# Substitutions in a nanobody designed against an Aequorivita DUF3244 protein

The target was a DUF3244 domain-containing protein from Aequorivita.

Target sequence: MKKLLTLIAFLLVSFVYGQENNNTDYSSTISMEPSEVSSSALLNFEFSDASTIKYIISRNDIDVSTKEISKNEGLQMVKADFSFLENGTYEIRFLIDEVEVKKIAFRKI

Starting nanobody, numbered sequentially: EVQLQASGGGFVQPGGSLRLSCAASGATLDDGIFGWFRQAPGKEREFVSAITDGPIPEHYYADSVKGRFTISRDNSKNTVYLQMNSLRAEDTATYYCAWFDDSYTRPGRSYWGQGTQVTVSS

Backbone model:
Amino acid sequence: MKKLLTLIAFLLVSFVYGQENNNTDYSSTISMEPSEVSSSALLNFEFSDASTIKYIISRNDIDVSTKEISKNEGLQMVKADFSFLENGTYEIRFLIDEVEVKKIAFRKI
Amino acid sequence: EVQLQASGGGFVQPGGSLRLSCAASGATLDDGIFGWFRQAPGKEREFVSAITDGPIPEHYYADSVKGRFTISRDNSKNTVYLQMNSLRAEDTATYYCAWFDDSYTRPGRSYWGQGTQVTVSS
């Protein structure tokens, strides 16, 4: 009885740590410039881990574009081409390991 | 082996100007982004400016430097410049240049130069 409960607690703790490692502290290290975009925006990833980053652009809760970025270790920048977007207000959401870690509102002009 | 060399720093009075240079050697860097960053003692590194590759390059600036700093590129010299005008004490920092691969189809590459010191003293 006690050994089984201890084993279950250990497995639960390990699972929680695994999940939190995927979510830790990306929101302050991901940014986009400018917030009013005429053609392209610069995405800035200021964290050390190598990661596969997905971003999803949506308008009125409808996804209009999805891209994946293979980030190396260290800070990285990439250009995102928004020239195909109609003028209006959008969200860009960033996912790491299928978990949303950042959301940014922007305007296409 | 790719190397970036930042230069042009120095001491300047408030309101003065400096031009930083970042020369790339070891390979032609294309399809990417050149960036300038700065770090003051006790602060985190922050974005300053960036320029993209291509026939119509795009120019990006942090809000704190817009209208005062101008980024440019001379492809014949494989060099990026940062013209810094109307300098303020808050611009005092070590300035770093870097290049970032803008490819989505493979892990991106990045290269960093050593810093060059800019000191704006009142």

All structures and binding outcomes were computational predictions, and none was measured.

## I33V and D102E

I33V with D102E made for a worse predicted binder than the starting design, the initial reference. Binder Ile33, in CDR1, had rested against target Leu42, Met77, Val78 and Lys79, while Asp102, in CDR3, hydrogen-bonded to the Lys79 backbone. The mutant had no reliable pose, possibly because the smaller valine covered that patch less well.

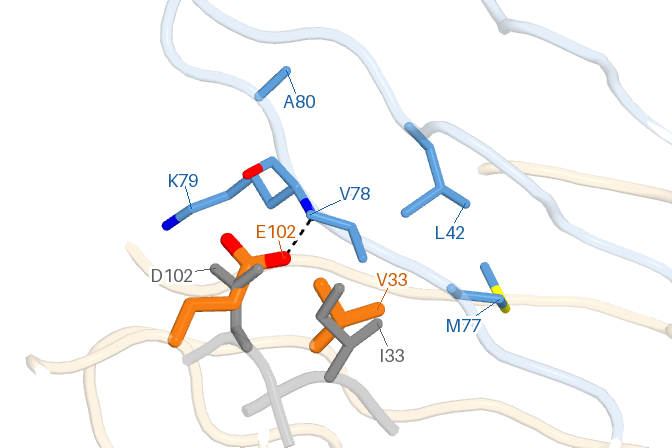
I33V and D102E near target Leu42, Met77 and Lys79, with old side chains gray, new ones orange and target residues blue. In every panel, a dashed line is a polar contact in that particular model; the text counts only contacts that most of the models share.

## I33L and F100L

The I33L/F100L mutant looked like a far worse binder than the reference in the predictions. Binder Phe100, in CDR3, had lain against target Leu75, Gln76 and Met77. Both substitutions remained hydrophobic, yet no dependable pose emerged, suggesting that hydrophobicity alone was insufficient.

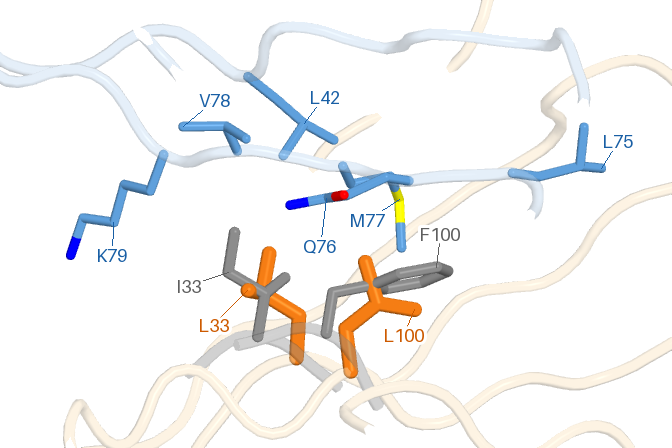
I33L and F100L beside target Leu42 and Leu75 through Lys79.

## I33F and S110E

With I33F and S110E in place, the mutant was predicted to underperform the reference. Its placement was uncertain. Binder Ser110, in CDR3, had made no stable contact, so crowding by the ring at position 33 was plausible, although the added charge could also have mattered.

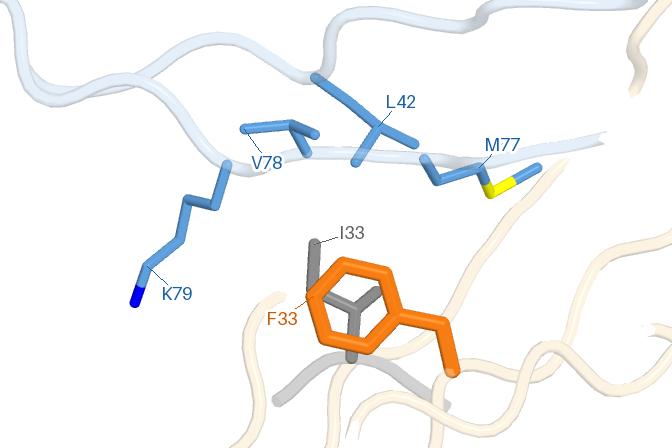
I33F beside target Leu42, Met77, Val78 and Lys79.

## I33Y and P107L

In the models, I33Y with P107L appeared to compromise binding severely. No pose could be assigned with confidence. Tyrosine added bulk and a hydroxyl at a largely nonpolar contact, while replacing binder Pro107, which had touched target Ser70, may have loosened CDR3.

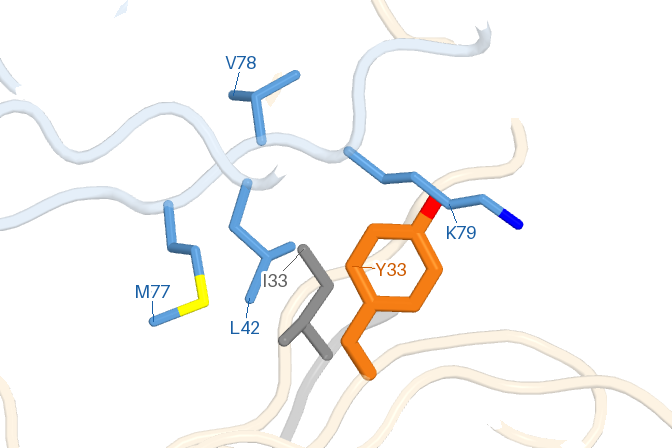
I33Y beside target Leu42, Met77, Val78 and Lys79.

## I33M and S110F

When I33M and S110F were applied, binding was expected to weaken greatly. The pose was unresolved. Flexible methionine may have fitted target Leu42 and Met77 less snugly than isoleucine, or phenylalanine may have been too large for binder position 110.

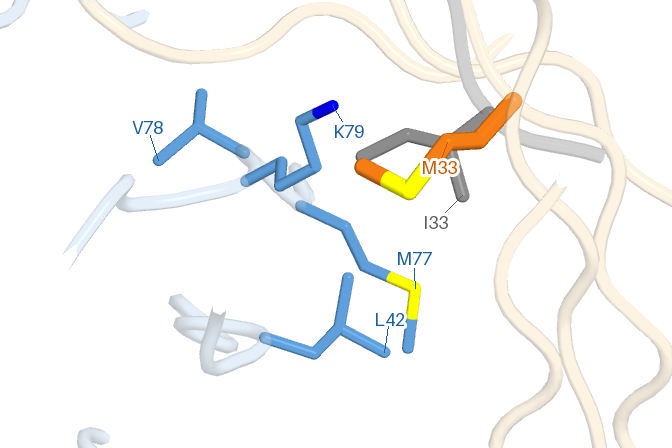
I33M near target Leu42, Met77 and Lys79, with the mutant laid onto the reference pose.

## D102N and Y104Q

D102N with Y104Q left predicted binding about unchanged, and the reference was kept. Both CDR3 positions retained hydrogen bonds to the target Lys79 backbone, which require no charge. Binder Gln104 met target Val78 instead of Tyr55 and Ile69, suggesting that the tyrosine's packing was replaceable.

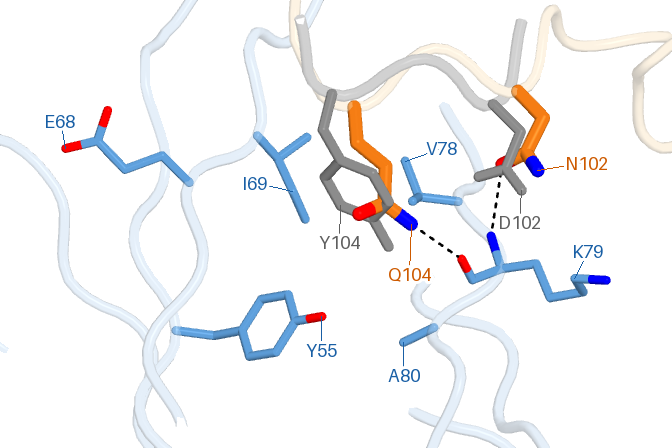
Y104Q and D102N near target Tyr55, Ile69, Val78 and Lys79.

## I33M and E58Y

The I33M/E58Y mutant looked like a worse predicted binder than the reference. Binder Glu58, in CDR2, had formed a salt bridge with target Lys79 and hydrogen bonds with Ser39 and Ser40. Tyrosine could not supply that charge, but the lack of a reliable pose could also have reflected I33M.

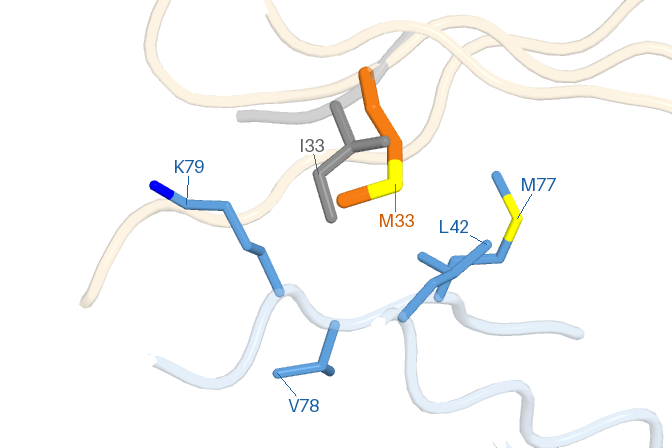
I33M beside target Leu42, Met77, Val78 and Lys79.

## F100K and R109K

With F100K and R109K in place, the mutant far outperformed the reference in the predictions and replaced it. Binder Lys100 hydrogen-bonded to target Gln76 and the Leu75 backbone, where phenylalanine had only packed. Binder Arg109 had grazed target Asn72, whereas Lys109 made no lasting contact.

The pose also shifted. Binder Ser110 gained a hydrogen bond to the target Leu75 backbone, and binder Phe37 and Glu58 gained packing against target Glu46 and Lys79, respectively. Binder Ile33 left target Val78, binder Phe47 left target Met77, and Asp102 lost its backbone hydrogen bond. The gain may therefore have reflected the whole rearrangement.

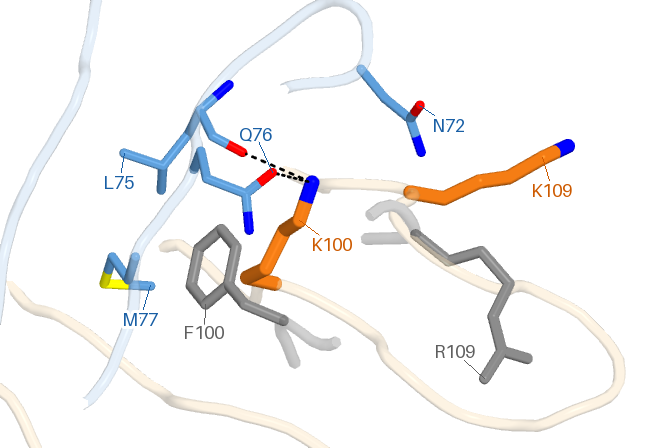
F100K and R109K near target Asn72, Leu75, Gln76 and Met77.

## E58G and S110L

E58G with S110L appeared to compromise predicted binding heavily. The mutant could not be placed reliably. Glycine removed the binder's salt bridge to target Lys79, and leucine lacked the hydroxyl with which Ser110 probably bonded to the target Leu75 backbone. Either loss could have been responsible.

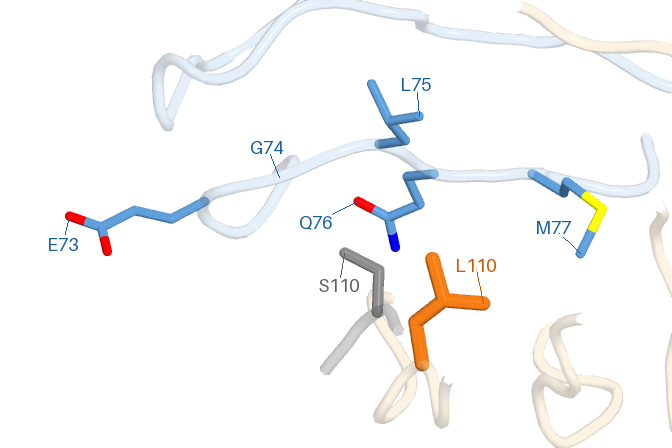
S110L beside target Glu73 through Met77.

## P107R and G108V

When P107R and G108V were applied, binding was expected to weaken. Binder position 107 still only brushed target Asn72, and the backbone at 108 kept its hydrogen bond to that residue. These CDR3 contacts did not explain the decline.

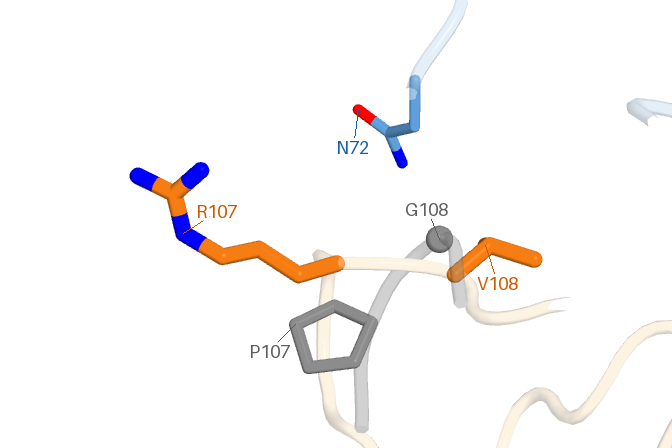
G108V and P107R beside target Asn72.

## T52V and D102E

T52V with D102E made for a better predicted binder, which became the reference. Neither binder position had held a stable contact in the preceding design. Val52, in CDR2, now lightly touched target Leu42, and Glu102 grazed target Met77. Exchanging a hydroxyl for a methyl may have suited the leucine, but such marginal contacts explained little.

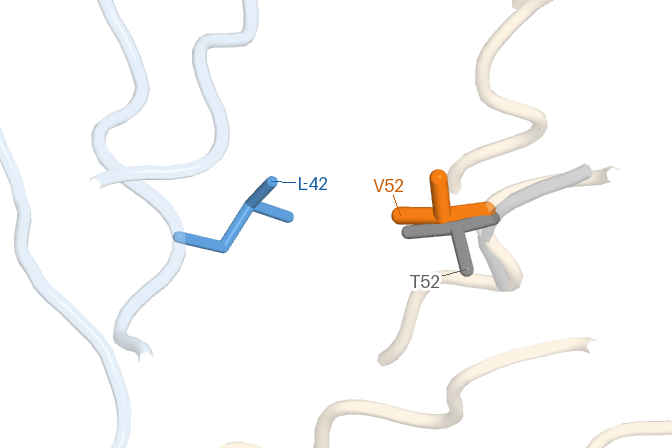
T52V beside target Leu42.

## K100A and G108R

The K100A/G108R mutant looked like a better binder in the models and became the reference. Binder Ala100 gave up lysine's hydrogen bond to target Gln76 and nestled against Leu75, so that bond seemed dispensable. Binder Arg108 had no steady partner, whereas glycine had skimmed target Asn72. Neither substitution could be credited alone.

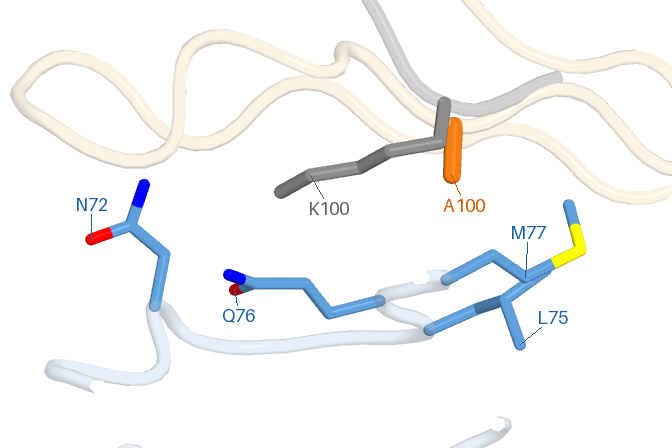
K100A near target Asn72, Leu75, Gln76 and Met77.

## T28S and A100K

With T28S and A100K in place, the mutant roughly matched the reference in predicted binding and was not retained. Binder position 28, in CDR1, made no stable contact either way. In a shifted pose, binder Lys100 lay against target Leu75 and Gln76, and binder Glu102 hydrogen-bonded to Gln76. Lysine and alanine thus seemed comparably acceptable at position 100.

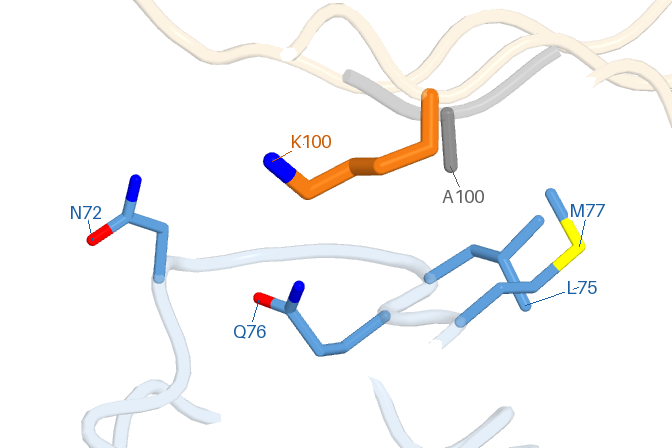
A100K near target Asn72, Leu75, Gln76 and Met77.

## E102D and S110I

In the models, E102D with S110I appeared to compromise binding sharply. No credible pose remained. Binder Glu102 had only grazed target Lys79, and earlier references had carried aspartate there. The likelier cause was the loss of Ser110, which had both packed against target Leu75 and hydrogen-bonded to its backbone.

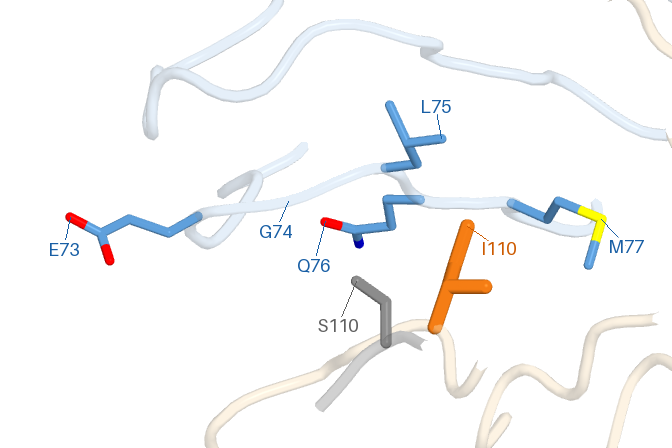
S110I beside target Glu73 through Met77.

## I33W and S110A

When I33W and S110A were applied, binding was expected to weaken substantially. The pose was again uncertain. Tryptophan may have crowded target Met77, against which binder Ile33 had rested, while alanine kept position 110 small but removed its hydroxyl.

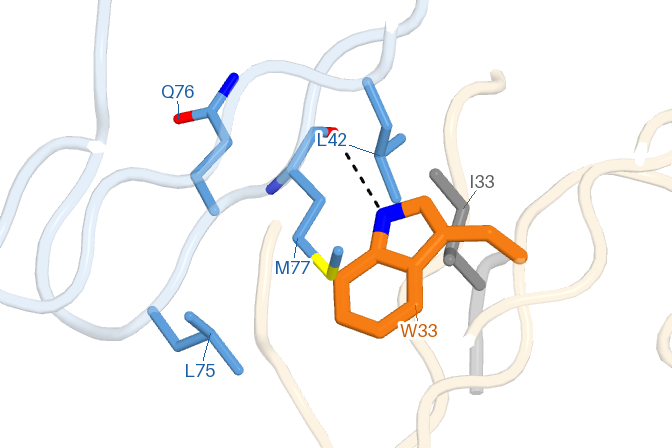
I33W near target Leu42, Leu75, Gln76 and Met77.

## S103V and T105N

S103V with T105N left predicted binding essentially unchanged, and the reference stood. Binder Val103 gained a faint contact with target Gln76, while Asn105 lost threonine's faint contact with target Asn72. Both CDR3 positions seemed peripheral.

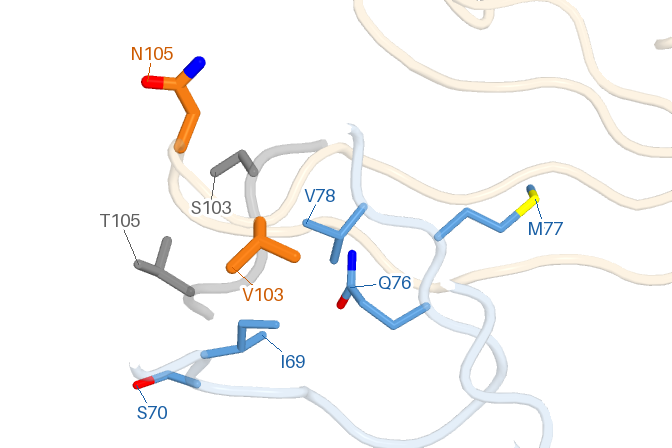
S103V and T105N near target Ile69, Ser70, Gln76 and Val78, with the reference laid onto the new pose.

## Final design

The best design carried T52V, F100A, D102E, G108R and R109K. It had a confidently modelled interface and was predicted to bind far better than the starting nanobody.

Final sequence: EVQLQASGGGFVQPGGSLRLSCAASGATLDDGIFGWFRQAPGKEREFVSAIVDGPIPEHYYADSVKGRFTISRDNSKNTVYLQMNSLRAEDTATYYCAWADESYTRPRKSYWGQGTQVTVSS

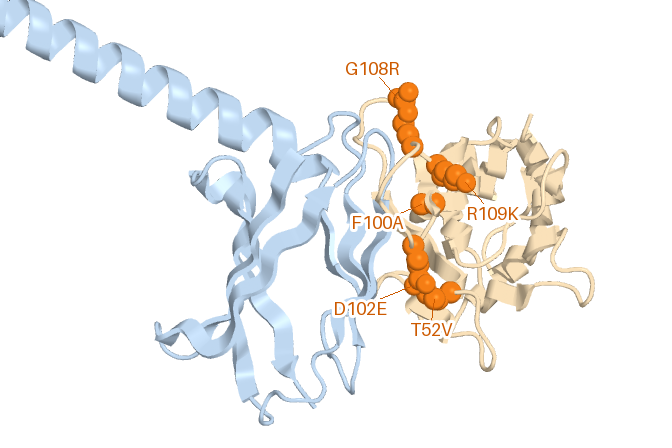
The final complex, with the target pale blue, the binder pale orange and side chains differing from the start as orange spheres.

## What the predictions favored

The predictions favored nonpolar coverage of target Leu42, Leu75 and Met77, much of it supplied by the framework. Binder Phe47 and Tyr60 covered Leu42; Phe37, Ala100 and Trp112 covered Leu75; and Ile33 and Phe37 covered Met77. Polar contacts complemented this packing: binder Glu58 and Arg45 formed salt bridges with target Lys79 and Glu46, respectively, and binder Ser110 hydrogen-bonded to the Leu75 backbone. Binder Asp63 hydrogen-bonded to target Ser35, although it lay near the like charge of target Glu33. The framework positions were not varied.

The preferred binder side chains were isoleucine at 33, an acidic residue at 58 and a small hydroxyl-bearing residue at 110. Every mutant that replaced Ile33, Glu58 or Ser110 lacked a reliable pose, which argued against changing them, although substitutions were always tested in pairs. Position 100 accepted alanine or lysine and needed no aromatic ring, while positions 28, 103 and 105 tolerated the substitutions tried.